The surface this nanobody covers on its target, a YlxR domain-containing protein from Microbacteriaceae, is a patchwork of loops, helices and strands. It offers hydrophobic side chains, exposed backbone and an arginine near the chain's end.

Target sequence: MEPVRTCVGCRSRAPRSSLLRVVAQDSELVVDPSATRPGRGAWLHPVEECLELALKRRAFGRALRVEGTLDTATIRSQFIRTG

Starting nanobody: QVQLVESGGGLVQAGGSLRLSCAASGSTSSIKTMGWYRQAPGKQRELVAAIIGGRAHYYGDFVKGRFTISRGNAKNTVYLQMNSLSVEDTAVYYCAANRWLGVGSDADYWGQGTQVTVSS

The predicted pose of the binder on its target:
């Protein structure tokens, strides 16, 4: 049986293997592609729409249980085409 | 730059199977995501499947378990196993690759496409 997680963007349940793990590191959102970094993680569909929904809703702070402002520059560069 | 070359398309009867292959060459160490899109006549191009970061496997809703994306032992090759094909799967299938972790309506690199035609 494959674990199921909820995408913090669209709030749909999906197999964990279809989702990217996101963690907070030094108040910065970072994608953990191998899902091996320690600590609490949030799960996200690897599509731009789900990232934007999660950021608009400020869902990462709640999911990761982090107080204060989370820097989004790194996750945006990892996830959205630059250039 | 990166070149993507598709193969494996063709004509198949409904209910049948096809396996598509895509090989990447060039500056491939920068590739973070590889996958497949398709475009039927008169329709928007849509994501079929992708492998993101070498591990996450993402599928479009219409796939419904019928297709499987996988990587070959050579890290620059991906396959799309397409089973239980129906006429609605008829389209040009494009390999695509990104230097970022994710998929969207566009990609950094595109193959020229391979035609898949499903007959009843």
């Amino acid at each position: 049986m494959e674990p199921v997680r909820t995408c913090v963007g669209c709030r749909s349940r999906a197999p964990r293997s279809s989702l990217l793990r996101v963690v907070a590191q030094d108040s910065e959102l970072v994608v953990d592609p191998s899902a091996t970094r320690p600590g609490r993680g949030a799960w996200l569909h690897p599509v731009e729409e789900c990232l934007e929904l999660a950021l608009k809703r400020r869902a990462f702070g709640r999911a990761l249980r982090v107080e204060g402002t989370l820097d989004t520059a790194t996750i945006r560069s990892q996830f959205i085409r630059t250039g | 730059q990166v070149q993507l070359v598709e193969s494996g398309g063709g004509l198949v009867q409904a209910g049948g199977s096809l396996r598509l292959s895509c090989a990447a060459s060039g500056s491939t160490s920068s590739i973070k995501t590889m996958g497949w899109y398709r475009q039927a006549p008169g329709k928007q191009r849509e994501l079929v499947a992708a492998i993101i970061g070498g591990r996450a496997h993402y599928y479009g809703d219409f796939v419904k378990g019928r297709f499987t994306i996988s990587r070959g032992n050579a890290k620059n090759t991906v396959y799309l196993q397409m089973n239980s094909l129906s006429v609605e799967d008829t389209a040009v299938y494009y390999c695509a690759a990104n230097r970022w972790l994710g998929v969207g309506s566009d990609a950094d690199y595109w193959g020229q496409g391979t035609q898949v035609t499903v007959s009843s």

Residues are numbered sequentially along each chain, without antibody numbering conventions. Initially, the binder's CDR2 loop meets the target around Leu20, Ser34 and Pro46, while CDR3 reaches Val31, Pro33, Pro46, Gln78, Phe79 and Arg81. Each candidate makes one swap in the incumbent, the best design so far. All structures and binding outcomes here are computational estimates, and none has been measured.

## Candidate 1: Gly102Asn

Problem: What happens when Gly102 in CDR3 acquires a polar side chain?

Solution: Gly102Asn is expected to be a far stronger binder and becomes the incumbent. Glycine only grazes target Pro46, whereas asparagine rests against target Phe79 and hydrogen-bonds to its backbone, probably putting empty space to use.

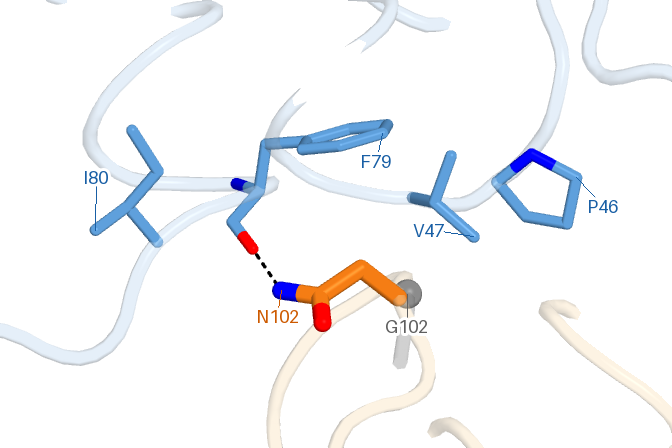
Gly102Asn, with the old residue gray, the new one orange, and target Pro46, Val47, Phe79 and Ile80 blue. Here and below, any dashes link polar atoms that lie close in one sampled model; only those that persist from model to model count as bonds in the text.

## Candidate 2: Leu101Val

Problem: How does a shorter hydrophobic residue fare at CDR3 position 101?

Solution: Leu101Val is a poorer predicted binder. Valine keeps the backbone hydrogen bond with target Gln78 but trades packing against target Pro33 and Gln78 for Leu20 and Phe79. Binder Asn102 also loses its hydrogen bond, which may contribute.

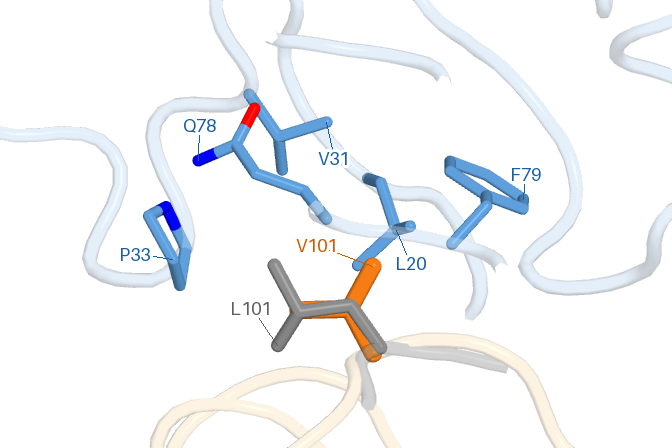
Leu101Val among target Leu20, Val31, Pro33, Gln78 and Phe79.

## Candidate 3: Trp100Asn

Problem: What if CDR3's Trp100 gives way to a small amide?

Solution: Trp100Asn is expected to be a weaker binder. Asparagine still touches target Phe79 and Arg81, and adds hydrogen bonds to the backbone of Ser77 and Ile80. These apparently cannot replace a broad ring, though binder Arg55 also moves near the like-charged target Arg16.

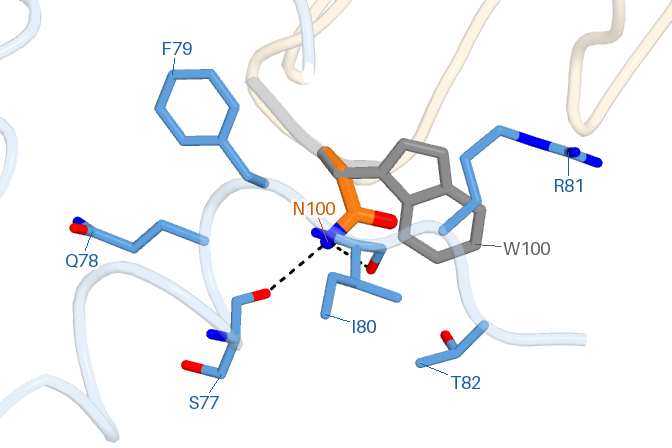
Trp100Asn beside target Ser77 through Thr82.

## Candidate 4: Leu101Asp

Problem: What does a negative charge do at binder position 101?

Solution: Leu101Asp gives a far poorer predicted binder, with no reliably modelled placement. Leucine lies against target Val31, Pro33 and Gln78, and burying a carboxylate in this largely oily spot is probably costly.

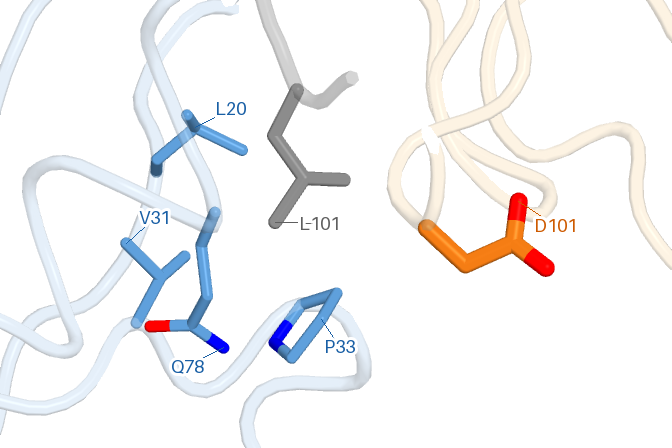
Leu101Asp laid onto the incumbent's pose, near target Leu20, Val31, Pro33 and Gln78.

## Candidate 5: Gly53Leu

Problem: How does CDR2 respond to leucine in place of Gly53?

Solution: Gly53Leu is a better predicted binder and is carried forward. A glancing touch on target Pro33 becomes hydrophobic packing, the likely source of the gain. CDR3 adjusts too: Leu101 exchanges target Pro33 for Leu20 and Phe79, while binder Asn102 reaches target Val47 and releases its hydrogen bond to Phe79.

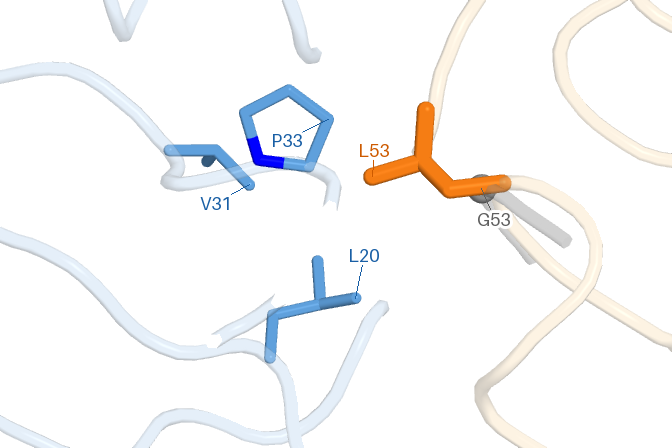
Gly53Leu with target Leu20, Val31 and Pro33.

## Candidate 6: Ala107Trp

Problem: What comes of putting a large ring at CDR3 position 107?

Solution: Ala107Trp is expected to be a much weaker binder. Neither residue touches the target steadily, so the effect seems indirect. Over in CDR2, Arg55 exchanges its contacts with target Leu19 and Ala35 for Ser34, and binder Tyr58 leaves target His45.

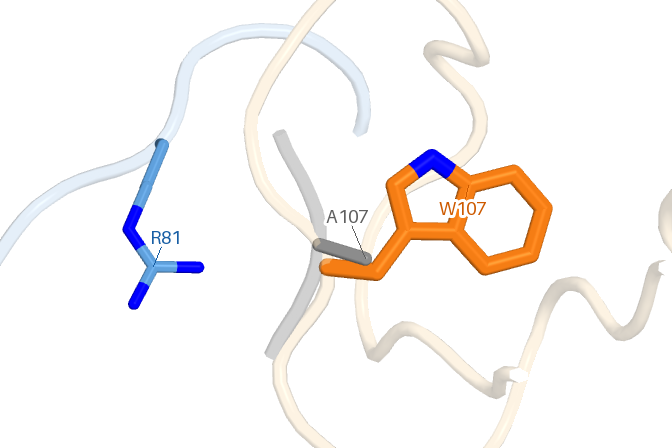
Ala107Trp shown with target Arg81.

## Candidate 7: Leu101Phe

Problem: How does an aromatic side chain compare with the binder's Leu101?

Solution: With Leu101Phe, the design is a far poorer predicted binder. The ring keeps target Leu20, Val31 and Gln78 and trades Phe79 for Pro33, while binder Trp100 loses target Ile80. Shape appears to matter here as well as hydrophobicity.

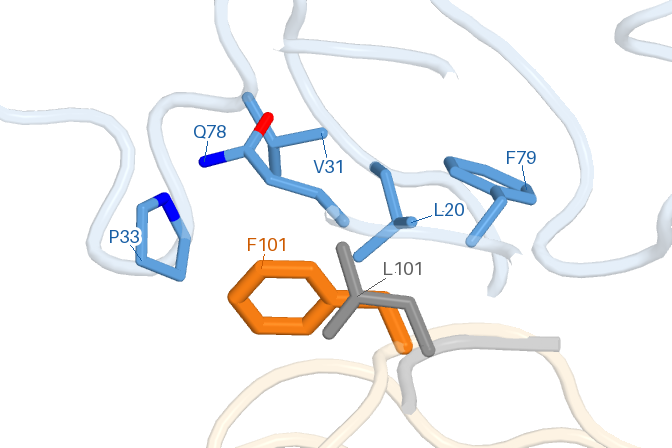
Leu101Phe among target Leu20, Val31, Pro33, Gln78 and Phe79.

## Candidate 8: Asp106Glu

Problem: Does lengthening the acidic side chain at CDR3 position 106 matter?

Solution: Asp106Glu leaves predicted binding about the same, and the incumbent stays. Aspartate forms a salt bridge with target Arg81, while glutamate finds no lasting partner. The bridge may therefore contribute little.

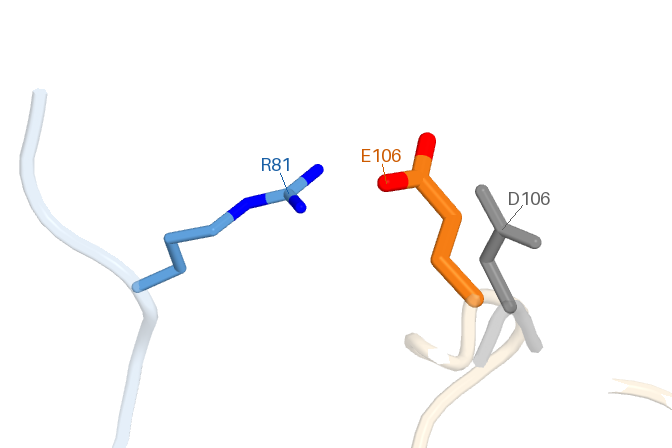
Asp106Glu shown with target Arg81.

## Candidate 9: Ala56Val

Problem: What if Ala56 in CDR2 grows into a branched valine?

Solution: Ala56Val is expected to be a stronger binder and takes over as incumbent. Alanine only skims the target, but valine settles against its Ser18, Leu19 and Leu20, suggesting a snugger fit. Binder Arg55 gains a hydrogen bond to target Pro33's backbone, though binder Ile52 loses target Leu20.

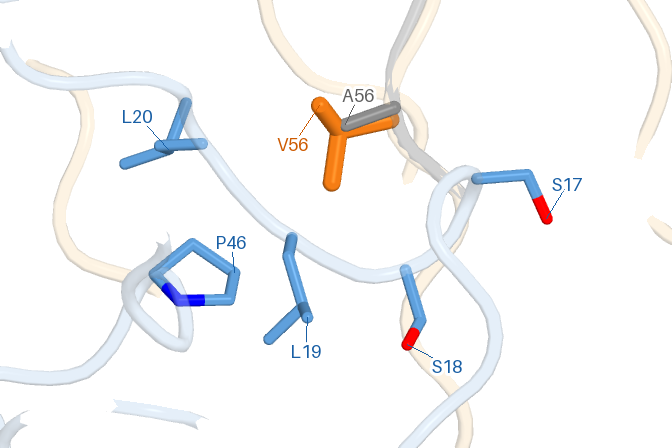
Ala56Val beside target Ser17 through Leu20 and Pro46.

## Candidate 10: Asn102Val

Problem: How does valine do in place of the binder's Asn102?

Solution: Asn102Val yields a poorer predicted binder. Both residues contact target Val47, Glu48 and Phe79, but asparagine's hydrogen bond to the Glu48 backbone gives way to a backbone-to-backbone bond with Phe79. A polar side chain seems better suited to this exposed backbone.

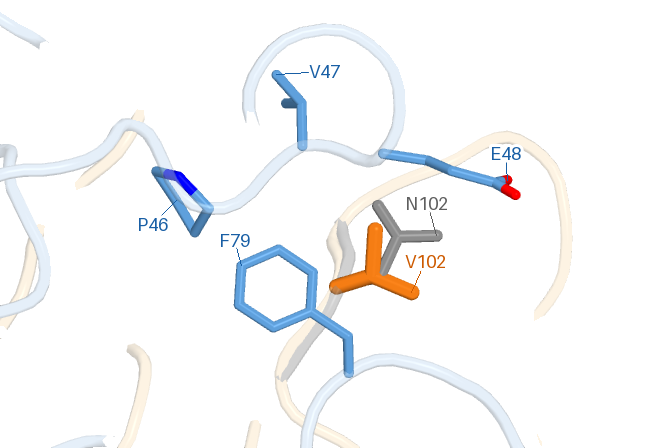
Asn102Val with target Pro46, Val47, Glu48 and Phe79.

## Candidate 11: Val56Gln

Problem: What does a longer, polar residue bring to binder position 56?

Solution: Val56Gln is expected to be a far weaker binder. Glutamine touches target Ser17 and Leu20 and hydrogen-bonds to the Pro33 backbone, but gives up Ser18 and Leu19. Compact nonpolar packing is probably worth more here.

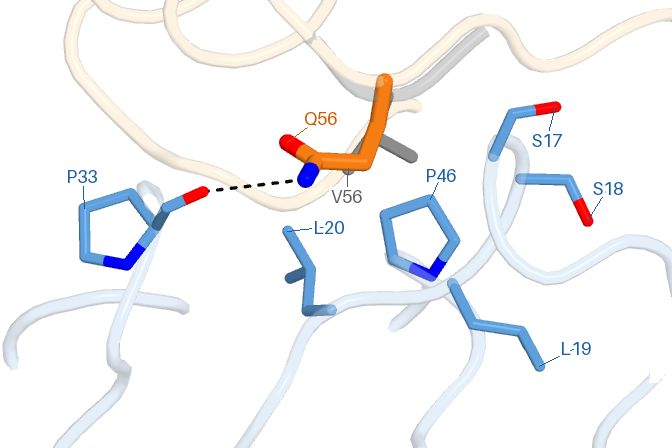
Val56Gln near target Ser17 through Leu20, Pro33 and Pro46.

## Candidate 12: Arg55Leu

Problem: What happens when CDR2's Arg55 becomes an uncharged leucine?

Solution: Arg55Leu is a much poorer predicted binder. Arginine hydrogen-bonds to the backbone of target Leu19 and Pro33 and leans on Ala35. Leucine touches only target Ser34, and its lack of side-chain hydrogen-bond donors likely explains the drop.

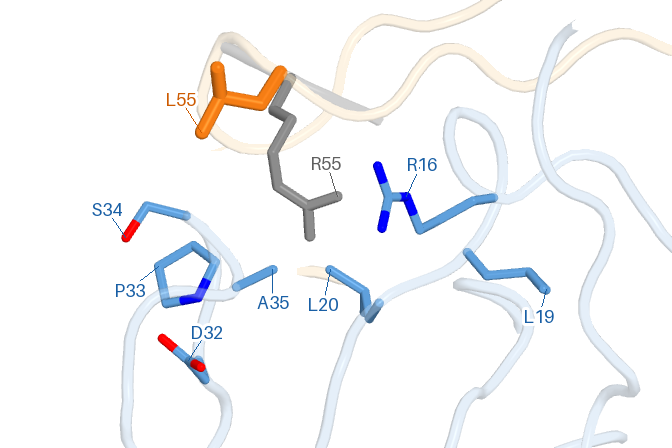
Arg55Leu with target Arg16, Leu19, Leu20 and Asp32 through Ala35.

## Candidate 13: Arg55Val

Problem: And how does the smaller valine fare there?

Solution: Arg55Val is expected to be a weaker binder than the incumbent. Both hydrogen bonds again disappear, leaving only packing against target Pro33. The contacts do not establish why valine costs less than leucine.

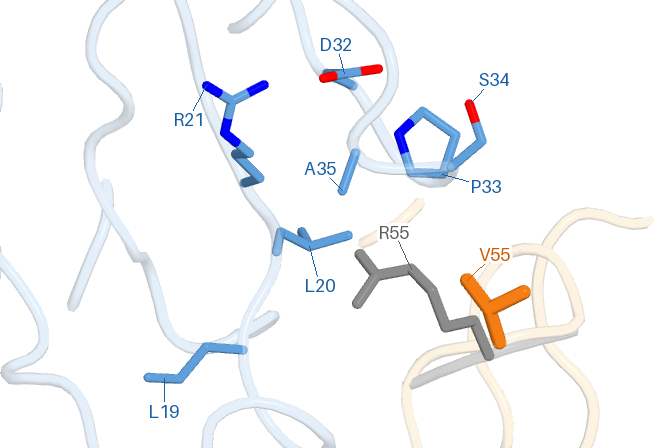
Arg55Val with target Leu19 through Arg21 and Asp32 through Ala35.

## Candidate 14: Tyr58Trp

Problem: What does a larger ring do at CDR2 position 58?

Solution: Tyr58Trp is a roughly equal predicted binder, so tyrosine stays. Either ring covers target His45, Pro46 and Val47, and the accompanying shifts in CDR3 contacts appear to balance out.

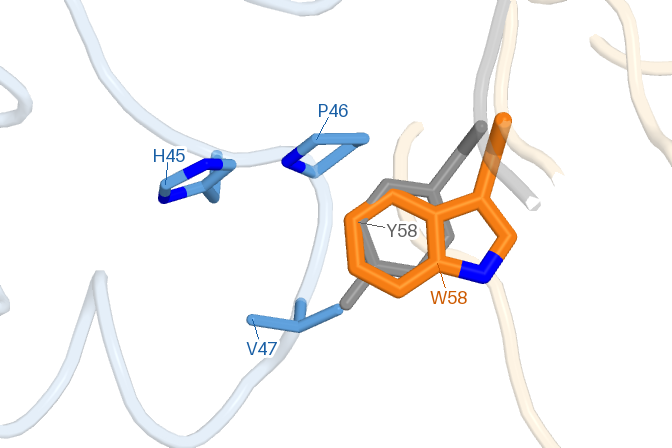
Tyr58Trp beside target His45, Pro46 and Val47.

## Candidate 15: Asp106Glu

Problem: Does glutamate at binder position 106 behave differently now that the binder carries Val56?

Solution: Asp106Glu is again expected to bind about as well as the incumbent and is not kept. The salt bridge to target Arg81 vanishes as before, at no apparent cost.

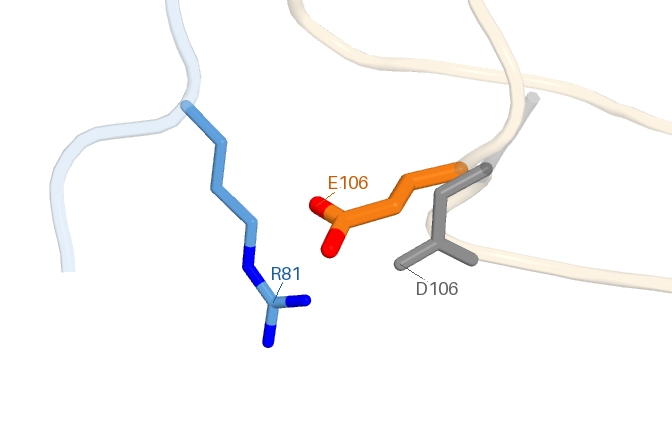
Asp106Glu and target Arg81.

## Candidate 16: Trp100Tyr

Problem: How does tyrosine compare with the binder's Trp100?

Solution: Trp100Tyr makes a comparable predicted binder, and tryptophan remains. Both lie against target Phe79, Ile80 and Arg81. Together with the asparagine result, this suggests that an aromatic face matters more than which of these rings supplies it.

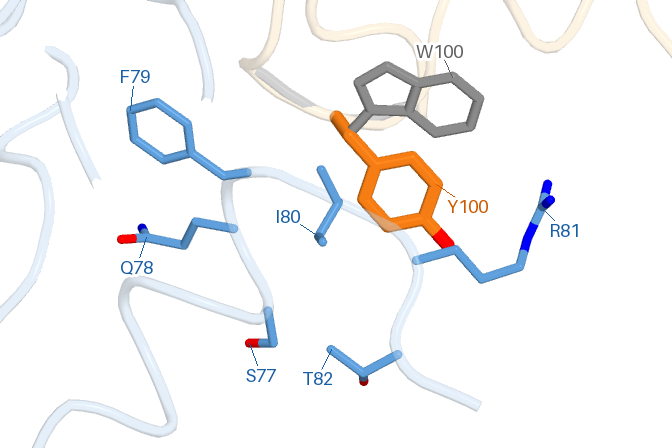
Trp100Tyr alongside target Ser77 through Thr82.

## Candidate 17: Ile52Tyr

Problem: What if tyrosine replaces Ile52 in CDR2?

Solution: Ile52Tyr is expected to be a far weaker binder. Isoleucine sits against target Pro46, while the variant has no dependable modelled arrangement. The ring may crowd the interface, but there are no contacts to confirm that.

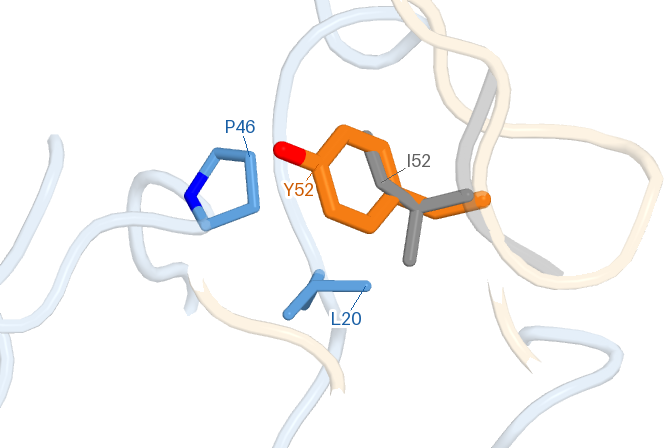
Ile52Tyr with target Leu20 and Pro46.

## Candidate 18: Tyr58Val

Problem: How does a small branched residue perform at binder position 58?

Solution: Tyr58Val comes out as a poorer predicted binder. Valine retains target Pro46 but loses His45 and Val47, and binder Arg55 loses its bond to target Pro33. Spanning this target loop seems to take a ring.

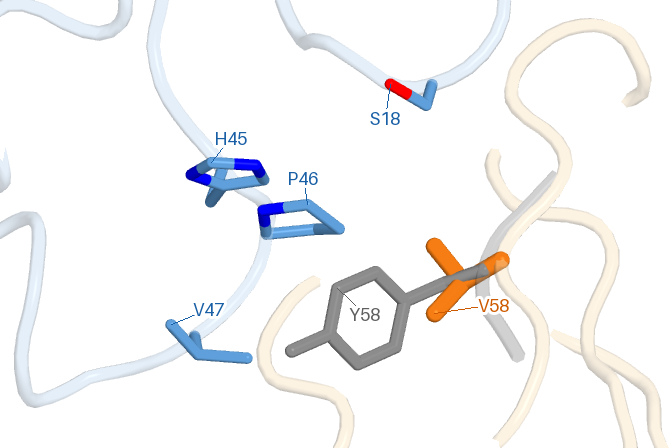
Tyr58Val near target Ser18, His45, Pro46 and Val47.

## Candidate 19: Leu101Glu

Problem: What does glutamate, with more reach than aspartate, do at binder position 101?

Solution: Leu101Glu is expected to be a much weaker binder and cannot be placed reliably. Leucine's target neighbours include Leu20, Val31 and Phe79, a hydrophobic cluster that probably disfavors an acid of either length.

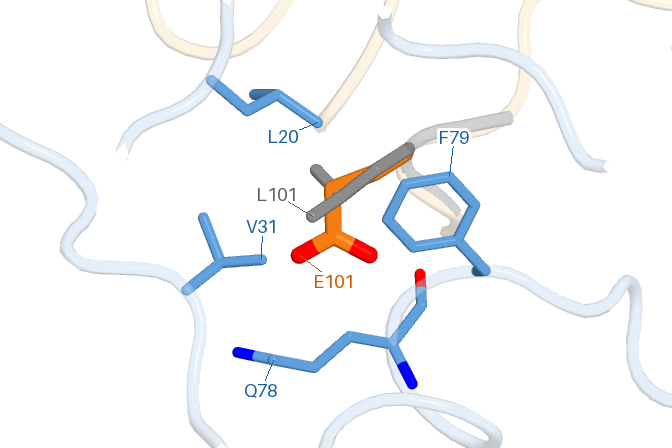
Leu101Glu laid onto the incumbent's pose, near target Leu20, Val31, Gln78 and Phe79.

## What this target wants

The best design overall is Gly53Leu + Ala56Val + Gly102Asn, a far better predicted binder than the start, with a confidently modelled interface.

Final sequence: QVQLVESGGGLVQAGGSLRLSCAASGSTSSIKTMGWYRQAPGKQRELVAAIILGRVHYYGDFVKGRFTISRGNAKNTVYLQMNSLSVEDTAVYYCAANRWLNVGSDADYWGQGTQVTVSS

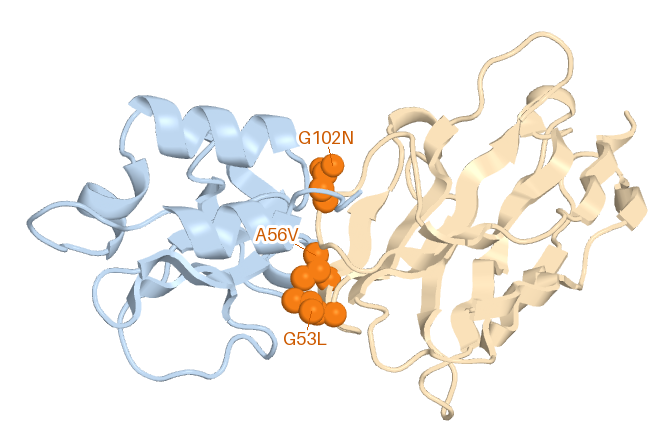
The final complex, with the target pale blue, the binder pale orange and the side chains that differ from the start as orange spheres.

In CDR2, the predictions favor aliphatic packing: Ile52 on target Pro46, Leu53 on target Pro33, and a compact Val56 against target Ser18 through Leu20. They also favor arginine at binder position 55 to hydrogen-bond with target backbone, and tyrosine or tryptophan at 58 to span target His45 through Val47.

In CDR3, they favor tryptophan or tyrosine at 100, leucine at 101 in the target's hydrophobic cluster, and asparagine at 102 beside exposed target backbone. Binder His57, Leu101 and Val103 add backbone-to-backbone hydrogen bonds, while the Asp106 salt bridge looks dispensable.

The predictions argue against giving the binder an acid, valine or phenylalanine at 101, bulky rings at 52 or 107, or a long polar residue at 56. They also disfavor removing the rings at 58 and 100, or replacing the hydrogen-bonding side chains at 55 and 102 with aliphatic ones.